# Substitutions in an antibody Fv modelled against a PqqD family protein

Target, a PqqD family protein from Oceanospirillaceae: MNPDSPHWVPSLAPGIRLYFDDQSRRWVVKAPQQVVFLDPLSLDVLRACDGDRSLMQIALYMDALEHRPGRAWLEVVSDVVRHFESRGMLRCRLASSVLALTGR

Starting Fv: VH: QVQLVESGGGLVKPGGSLRLSCAASGFTLSKYKMNWVRQAPGKGLEWVGRISRKARGGTTDHAAPVKGRFAISRDDSENTLYLQMNSLKTEDTAVYYCTTLSFLFTRNTFVGKDVWGQGTMVTVSS VL: DIQMTQSPSSLSASVGDRVTITCRAGQSIYEYLNWYQQKPGKAPKLLIYAAFNLQSGVPSRFSGSGSGTDFTLTISSLQREDFATYYCQQFYSGWSFGGGTKVEIK

Backbone model:
Amino acid sequence: MNPDSPHWVPSLAPGIRLYFDDQSRRWVVKAPQQVVFLDPLSLDVLRACDGDRSLMQIALYMDALEHRPGRAWLEVVSDVVRHFESRGMLRCRLASSVLALTGR
Amino acid sequence: QVQLVESGGGLVKPGGSLRLSCAASGFTLSKYKMNWVRQAPGKGLEWVGRISRKARGGTTDHAAPVKGRFAISRDDSENTLYLQMNSLKTEDTAVYYCTTLSFLFTRNTFVGKDVWGQGTMVTVSS
Amino acid sequence: DIQMTQSPSSLSASVGDRVTITCRAGQSIYEYLNWYQQKPGKAPKLLIYAAFNLQSGVPSRFSGSGSGTDFTLTISSLQREDFATYYCQQFYSGWSFGGGTKVEIK
Repeated sequence: MNPDSPHWVPSLAPGIRLYFDDQSRRWVVKAPQQVVFLDPLSLDVLRACDGDRSLMQIALYMDALEHRPGRAWLEVVSDVVRHFESRGMLRCRLASSVLALTGR
Repeated sequence: QVQLVESGGGLVKPGGSLRLSCAASGFTLSKYKMNWVRQAPGKGLEWVGRISRKARGGTTDHAAPVKGRFAISRDDSENTLYLQMNSLKTEDTAVYYCTTLSFLFTRNTFVGKDVWGQGTMVTVSS
Repeated sequence: DIQMTQSPSSLSASVGDRVTITCRAGQSIYEYLNWYQQKPGKAPKLLIYAAFNLQSGVPSRFSGSGSGTDFTLTISSLQREDFATYYCQQFYSGWSFGGGTKVEIK
């Protein structure tokens, strides 16, 4: 199984939101029991996790923004998505086009 | 009507110089990284180089055969991309295209913006 | 620069045939590969981006597959308007193009 599947479609988990914190003047992701401050790259990735964009599409969008990760954008996006998914802040589904190809 | 139009091609002797222009209309050039691609008569496509957006430093990168001889620049106020070609060789003879490919979300749809000019011919011959 | 090896360099086929064109990268480029169509006297046109994604307005008979170093463009049922030259192009590190495949109608 390819752990960097380009077909996964991430979205913010229920009850998870992005906020600009006025005191710190930093973007955060808020959950019921935690707050995580976001660096600019993670913020751009999480903003793109709208339930309609695959990991590969997010990677192509990040390339258009010209962030310089030192690695392939798909790897970078996958790492960020996996990190926040492991914390319950994102959920992923398999893209509908892949499901159609498999006869589902 | 999104358009890129190259100009400035022509006949030049080996060792000479030529400056190509690429005028954009129907979109704002400053929002896009831009590329030059060439095609020798009857041959395949060859990447020449690219320039990043000014917002990201306007840095350039060039293919090995032209590095040090060609320079890409942009004038975002005139919506125009340039290619300065120096120390020209006969193998630089080609149609030169300016182009961009960017992947954007527009009206809730993910699309690749694929725009090419019509090309301008550069002939390097004695 | 990343070498792209495209094959075949040319082929002849009839309307309705299934056509397959291959492209090999000299190093892994993940899914960072595009396919273009170019007709005589015209600029190239994007068909497939990121190995397998169909560009808007491109007919569904075109498809792409592959990852890493080996990639394939398939035309499931060749149409009269499909005779052209096809190029693969990596965009992982700079750009580089394959040598092209000229598809001729018998």

The site centres on the target's stretch from Met56 to Glu75, where two helical segments flank a loop. It mixes nonpolar and acidic side chains and also takes in Asp44, Arg53 and part of the N-terminal loop. The starting Fv, which is the first baseline, cannot be placed on the target with confidence.

All structures are computed, as is every judgement that binding rises, falls or holds; nothing is measured. Each mutant is made from the baseline, the best design so far, and compared with it. Numbering is sequential along each chain and follows no antibody scheme.

(1) Our model estimates that heavy-chain R56Y + light-chain S93G leaves binding about the same. Unlike the baseline, this mutant has a defined pose. Heavy-chain Tyr56, in CDR-H2, hydrogen-bonds to target Asp44 and rests against target Glu66, while light-chain Gly93, in CDR-L3, makes no lasting contact. These contacts do not explain the lack of a predicted gain, and neither substitution is kept.

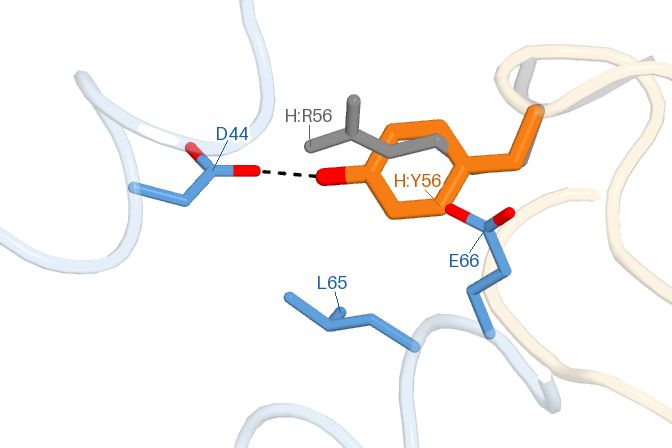
Heavy-chain R56Y, with the old binder laid onto the new pose, shows the old side chain in gray, the new one in orange and target Asp44, Leu65 and Glu66 in blue. Dashes in these pictures mark polar contacts in a single prediction; the text follows the consensus of the predictions, so the two can differ.

(2) For the heavy-chain S52A + F110H mutant, we expect weaker binding than the baseline's. The pair removes a hydroxyl from CDR-H2 and puts a more polar ring into CDR-H3. Neither design has a reliable pose, so contacts cannot account for the decline, and the baseline stands.

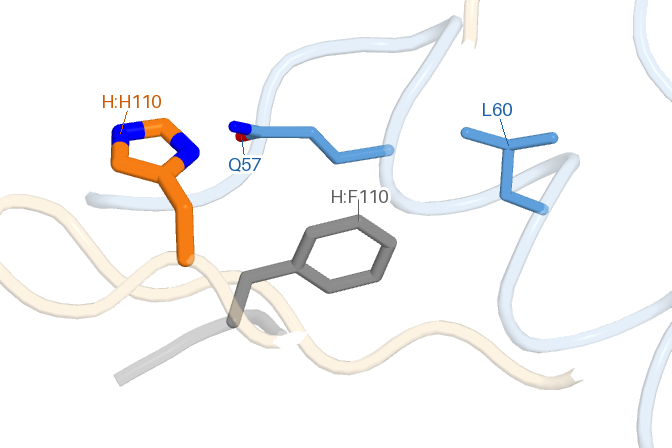
Heavy-chain F110H is shown with target Gln57 and Leu60.

(3) Heavy-chain R53W + light-chain A50F yields a binder predicted to grip the target less firmly than the baseline. Both substitutions introduce bulky aromatic rings, in CDR-H2 and CDR-L2 respectively. The added nonpolar surface does not settle the Fv into a definite position, and the cause of the loss is unresolved. Both are dropped.

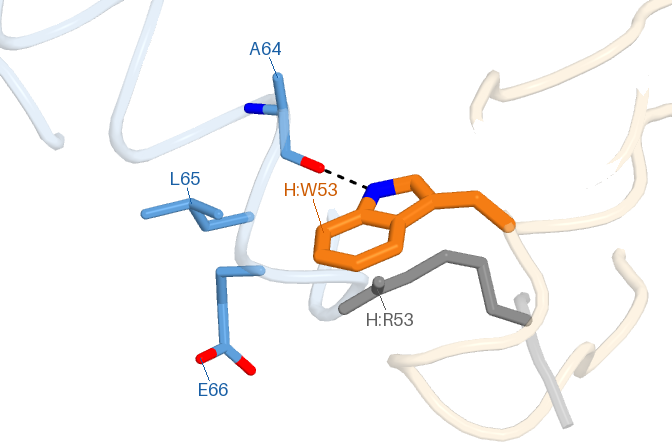
Heavy-chain R53W is shown with target Ala64, Leu65 and Glu66.

(4) With light-chain Y49I, predicted binding goes down. A framework tyrosine just before CDR-L2 becomes a smaller, branched residue with no ring or hydroxyl. The complex is uncertain before and after, so no particular contact can be blamed. Light-chain Tyr49 stays.

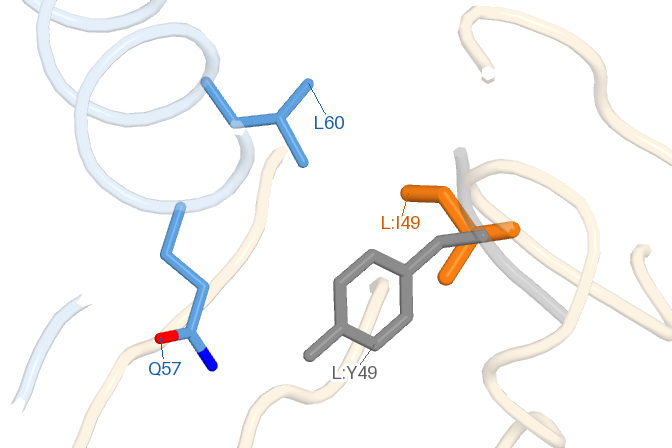
Light-chain Y49I is shown with target Gln57 and Leu60.

(5) For heavy-chain F105S + light-chain Y32L, computed affinity is diminished versus the baseline. CDR-H3 trades an aromatic ring for a small polar group, and CDR-L1 trades one for an aliphatic chain. There is again no dependable pose, and the two effects cannot be separated. The mutant is set aside.

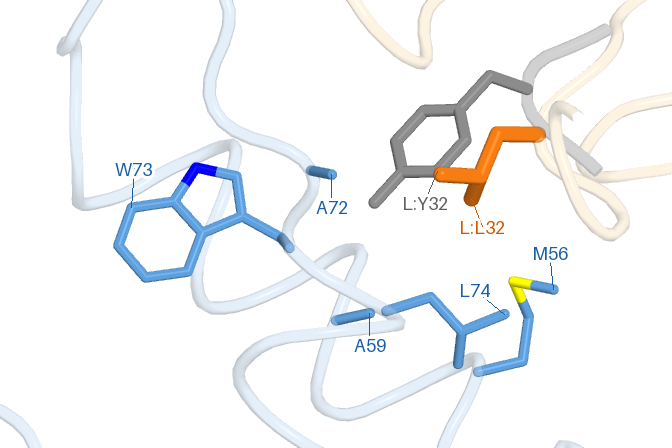
Light-chain Y32L is shown with target Met56, Ala59, Ala72, Trp73 and Leu74.

(6) Our model estimates that light-chain Y32F boosts binding greatly. Removing one hydroxyl from CDR-L1 turns an uncertain complex into a well-defined one, in which light-chain Phe32 lies against target Met56, Leu60 and Leu74. These residues form a nonpolar patch spanning both helical segments. A likely explanation is that the patch suits a phenyl ring but offers a tyrosine hydroxyl nothing to replace the water it would shed on burial. This mutant becomes the baseline.

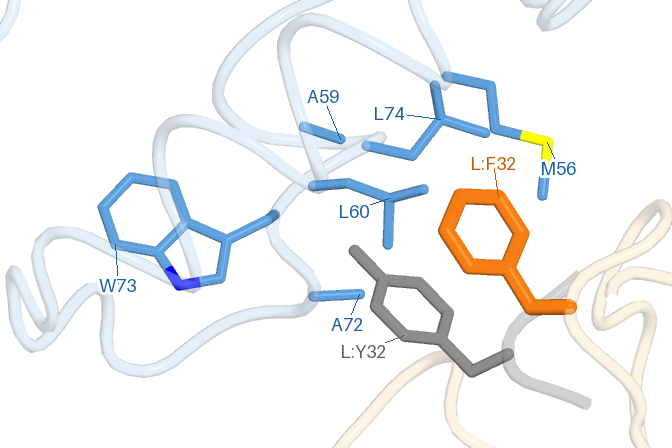
Light-chain Y32F is shown with target Met56, Ala59, Leu60, Ala72, Trp73 and Leu74.

(7) For the heavy-chain R53L + light-chain S93N mutant, we expect stronger binding than the baseline's. The local contacts change little: heavy-chain Leu53 in CDR-H2 only grazes target Ala64 and Leu65, as the arginine does, and light-chain Asn93 in CDR-L3 keeps the serine's contact with target Ala72. Elsewhere, heavy-chain Lys33 gains a hydrogen bond to the backbone of target Glu66. That bond may contribute, and leucine may suit its nonpolar neighbours better than a charged residue, but neither substitution can be credited alone. Both enter the baseline.

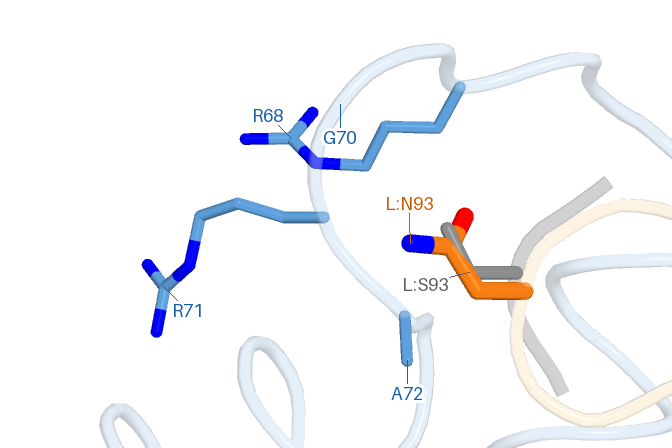
Light-chain S93N is shown with target Arg68, Gly70, Arg71 and Ala72.

(8) Heavy-chain K33I + light-chain F32E yields a binder predicted to hold the target far less firmly. In the baseline, heavy-chain Lys33 of CDR-H1 forms a salt bridge with target Asp63 and hydrogen-bonds to the target backbone at Asp63 and Glu66. An isoleucine side chain can do neither, and glutamate at light-chain position 32 would bring a charge to the nonpolar patch. Either change could explain why the mutant has no reliable pose, and both are discarded.

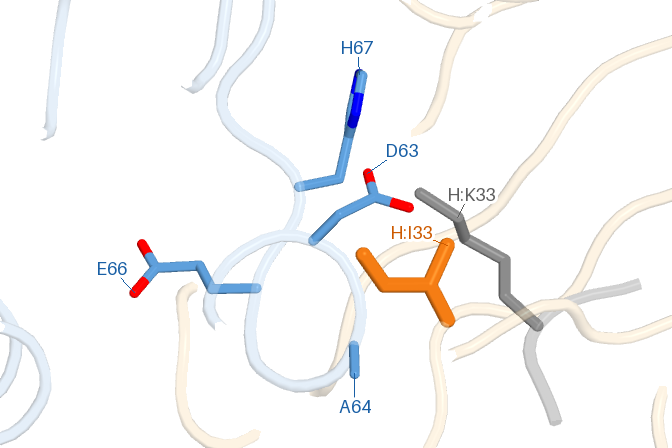
Heavy-chain K33I is shown with target Asp63, Ala64, Glu66 and His67.

(9) With light-chain Y30R + F52H, modelled binding goes down sharply. Light-chain Tyr30 in CDR-L1 sits against target Pro6 and Leu74, whereas the arginine instead hydrogen-bonds to the backbone of target Asp4. In CDR-L2, light-chain Phe52 packs against target Leu101, but the histidine merely brushes that residue and target His7. The pose shifts, creating some packing at target Met56, Leu60 and Tyr61. However, heavy-chain Arg56 loses its salt bridge to target Asp44, and heavy-chain Lys33 and Arg50 lose their packing against target Asp63 and His67, respectively. One or both original rings may therefore help orient the whole Fv, and both are retained.

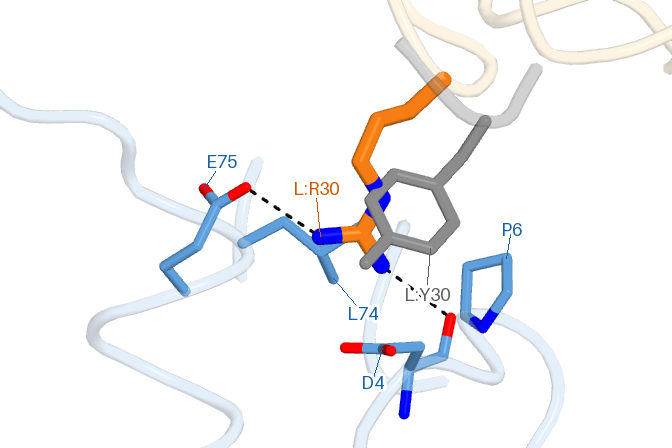
Light-chain Y30R is shown with target Asp4, Pro6, Leu74 and Glu75.

(10) For heavy-chain F103I + light-chain F91I, computed affinity is improved over the baseline. Both phenylalanines, in CDR-H3 and CDR-L3 respectively, press on target Leu60. Heavy-chain Ile103 keeps that contact, light-chain Ile91 hardly reaches it, and heavy-chain Phe110 loses its own contact there. In exchange, heavy-chain Leu104 meets target Tyr61 and light-chain Phe32 extends to target Ala59. Less crowding around target Leu60 plausibly lets the neighbouring residues seat better along the helix, although the share of each substitution is unknown. The pair is carried forward in the new baseline.

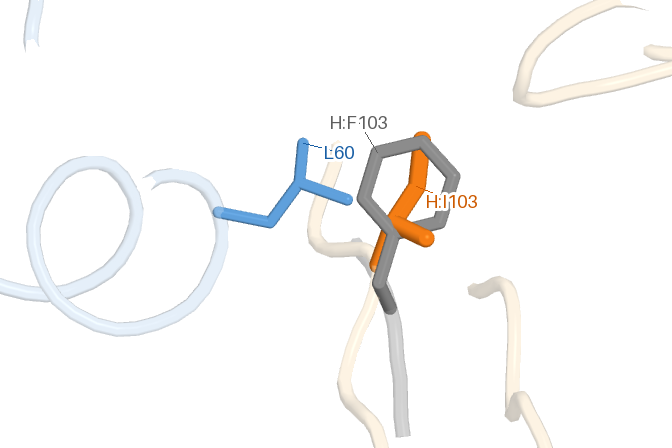
Heavy-chain F103I is shown with target Leu60.

(11) Our model estimates that light-chain Y92R diminishes binding severely. Light-chain Tyr92, in CDR-L3, lies across target Ala72, Leu74 and Glu75 and hydrogen-bonds to the glutamate. Arginine forms a salt bridge with that same glutamate but gives up the packing. Heavy-chain Lys33 also loses its bond to the backbone of target Glu66, while heavy-chain Phe105 picks up target Asp52. A complementary charge appears to be a poor trade for a residue that both packs and hydrogen-bonds, and the tyrosine stays.

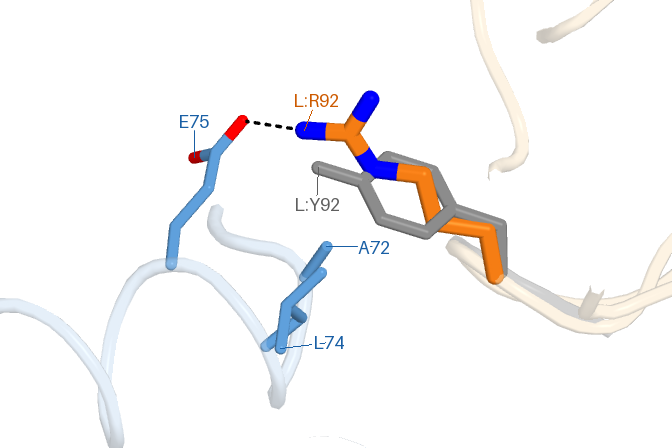
Light-chain Y92R is shown with target Ala72, Leu74 and Glu75.

(12) For the heavy-chain F105H + light-chain Y30K mutant, we expect much weaker binding than the baseline's. Heavy-chain Phe105 ordinarily rests on target Gln57, and light-chain Tyr30 on target Pro6 and Leu74; with both replaced, the Fv cannot be placed reliably. As in mutant 9, a flexible cation may be a poor substitute for the ring at light-chain position 30, though neither mutant isolates that change. The baseline is unchanged.

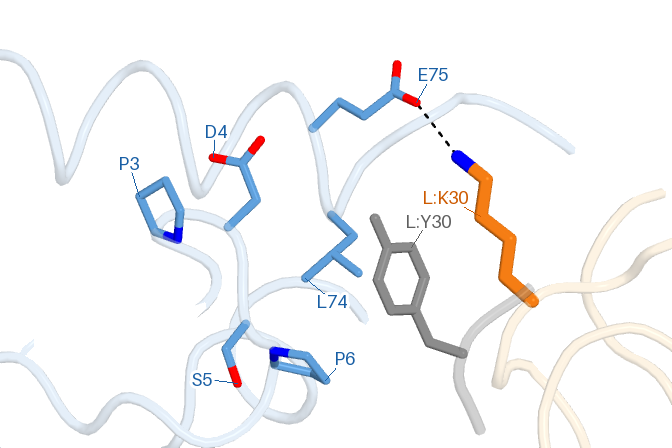
Light-chain Y30K is shown with target Pro3, Asp4, Ser5, Pro6, Leu74 and Glu75.

(13) Heavy-chain L53V + light-chain F32R yields a binder whose predicted grip is far looser than the baseline's. In the baseline, heavy-chain Leu53 now packs against target Leu65, and light-chain Phe32 covers target Met56, Ala59, Leu60 and Leu74. The mutant has no settled pose. Burying arginine in that patch is probably costly, and the shorter valine may add to the loss. Neither is kept.

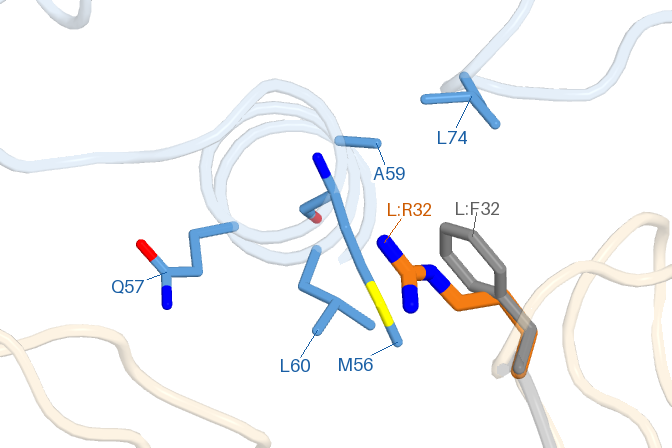
Light-chain F32R, with the mutant laid onto the earlier design's pose, is shown with target Met56, Gln57, Ala59, Leu60 and Leu74.

(14) With heavy-chain L104I + light-chain Y92V, predicted binding falls steeply. The pose becomes uncertain, leaving only the old contacts as a guide. Valine lacks the reach and the hydroxyl with which light-chain Tyr92 engages target Ala72, Leu74 and Glu75. Isoleucine, which branches closer to the backbone, may also fit target Tyr61 less well than heavy-chain Leu104 does. Both substitutions are dropped.

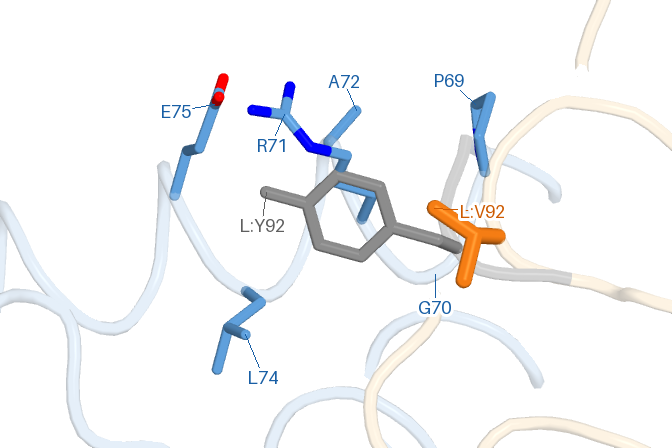
Light-chain Y92V is shown with target Pro69, Gly70, Arg71, Ala72, Leu74 and Glu75.

(15) For heavy-chain I103Y + light-chain Y92N, computed affinity is reduced versus the baseline. Heavy-chain Tyr103 still contacts target Leu60, but light-chain Asn92 only skims target Ala72, Trp73 and Leu74 and makes no bond to target Glu75. Heavy-chain Phe110 returns to target Leu60 while heavy-chain Leu104 leaves target Tyr61, partly reversing the rearrangement in mutant 10. Heavy-chain Lys33 gains a backbone-to-backbone hydrogen bond with target Ala64, and heavy-chain Phe105 reaches target Arg53. These gains may cushion the loss, but the baseline stands.

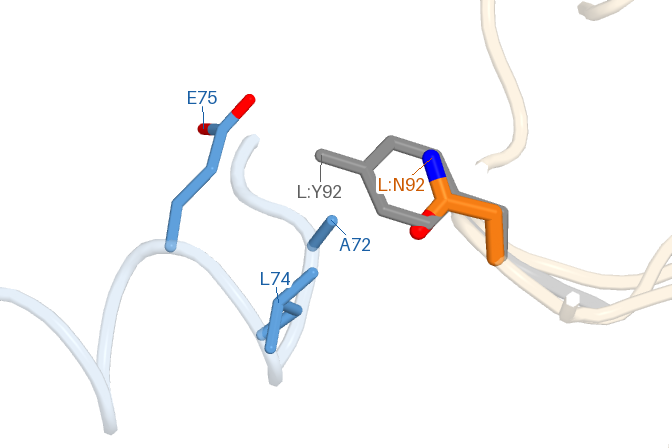
Light-chain Y92N is shown with target Ala72, Leu74 and Glu75.

(16) Our model estimates that light-chain F32H diminishes binding greatly. Histidine keeps the phenylalanine's contacts with target Met56 and Leu74 but loses those with target Ala59 and Leu60. Heavy-chain Leu104 also parts from target Tyr61, although heavy-chain Phe105 gains target Arg53. This single substitution suggests that a flat ring is not enough and that the patch needs a nonpolar one, in agreement with mutant 6. The phenylalanine is retained.

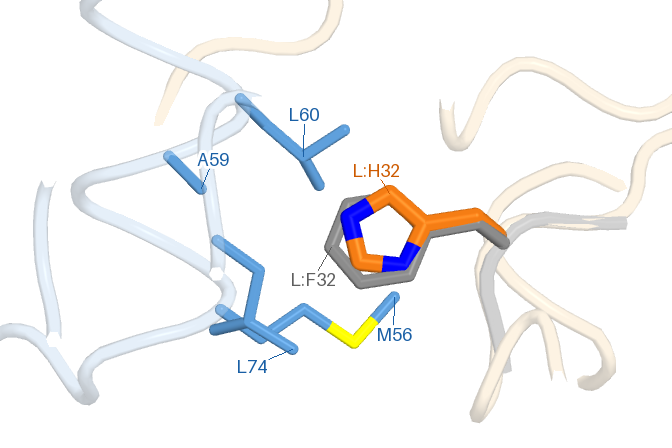
Light-chain F32H is shown with target Met56, Ala59, Leu60 and Leu74.

(17) For the heavy-chain R107K mutant, we expect binding roughly on par with the baseline's. Although the position lies in CDR-H3, neither side chain makes a persistent contact with the target, and the positive charge is conserved. The substitution probably has little to disturb, and it is not adopted.

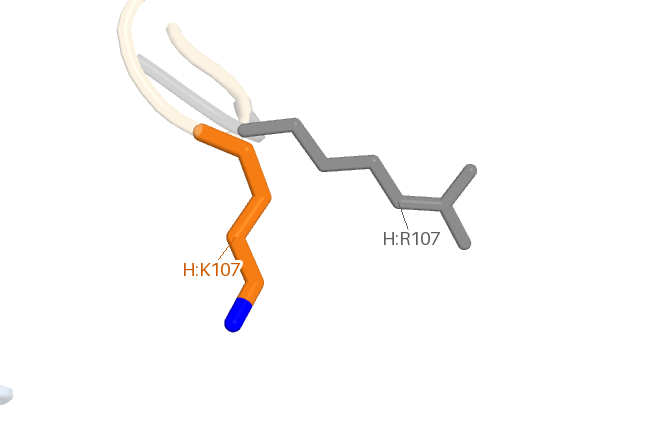
Heavy-chain R107K is shown with no target residue near enough to draw.

(18) Heavy-chain K33S + light-chain F32H yields a binder predicted to grip far less firmly than the baseline. Serine is uncharged and probably too short to reproduce the contacts of heavy-chain Lys33 with target Asp63, Glu66 and His67. Light-chain F32H is already very damaging alone, so the cost of the serine is unclear. However, mutant 16 retains a defined pose and this one does not, which suggests that the lysine helps anchor the complex. Neither substitution is kept.

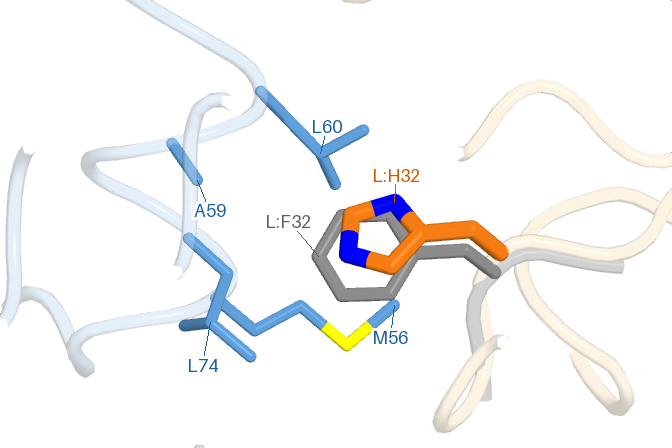
Light-chain F32H, with the mutant laid onto the earlier design's pose, is shown with target Met56, Ala59, Leu60 and Leu74.

The best design overall is mutant 10, which carries heavy-chain R53L + F103I and light-chain Y32F + F91I + S93N. It is predicted to bind far better than the starting Fv, and its interface is modelled with confidence.

Final Fv: VH: QVQLVESGGGLVKPGGSLRLSCAASGFTLSKYKMNWVRQAPGKGLEWVGRISLKARGGTTDHAAPVKGRFAISRDDSENTLYLQMNSLKTEDTAVYYCTTLSILFTRNTFVGKDVWGQGTMVTVSS VL: DIQMTQSPSSLSASVGDRVTITCRAGQSIYEFLNWYQQKPGKAPKLLIYAAFNLQSGVPSRFSGSGSGTDFTLTISSLQREDFATYYCQQIYNGWSFGGGTKVEIK

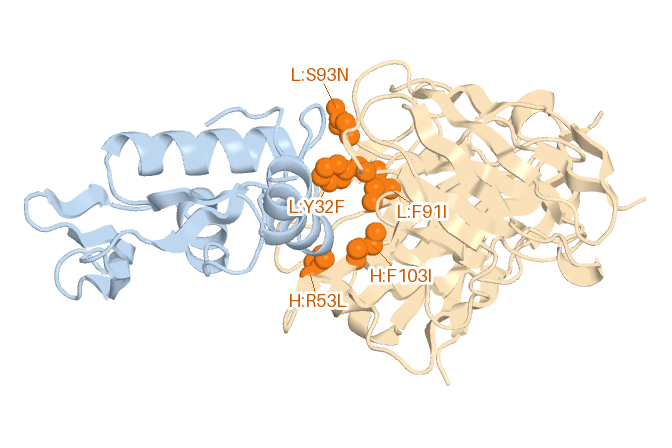
The whole final complex is shown with the target in pale blue, the binder in pale orange and the side chains that differ from the start as orange spheres.

The predictions favor, above all, a nonpolar aromatic ring against target Met56, Ala59, Leu60 and Leu74, supplied by light-chain Phe32. They also favor light-chain Tyr92, which combines packing around target Leu74 with a hydrogen bond to target Glu75. Single substitutions support both preferences. Paired substitutions give less direct support to a ring at light-chain position 30, against target Pro6 and Leu74, and to the long, cationic heavy-chain Lys33, at target Asp63 and the adjoining backbone.

Along the target helix, the favored design uses medium-sized aliphatic residues: heavy-chain Ile103, Leu104 and Leu53 meet target Leu60, Tyr61 and Leu65, respectively. Heavy-chain Phe105 adds packing at target Gln57, as does light-chain Asn93 at target Ala72. Charged residues complete the modelled interface, with heavy-chain Arg56 bridging to target Asp44 and Glu66, heavy-chain Arg50 and Asp61 contacting target His67, and light-chain Glu31 bonding to target His7.

The predictions disfavor a charge, a hydroxyl or a polar ring at light-chain position 32 and, less certainly, crowding target Leu60 with large rings. They also disfavor giving up the tyrosine packing at light-chain positions 30 and 92, even where the replacement gains a hydrogen bond or a salt bridge.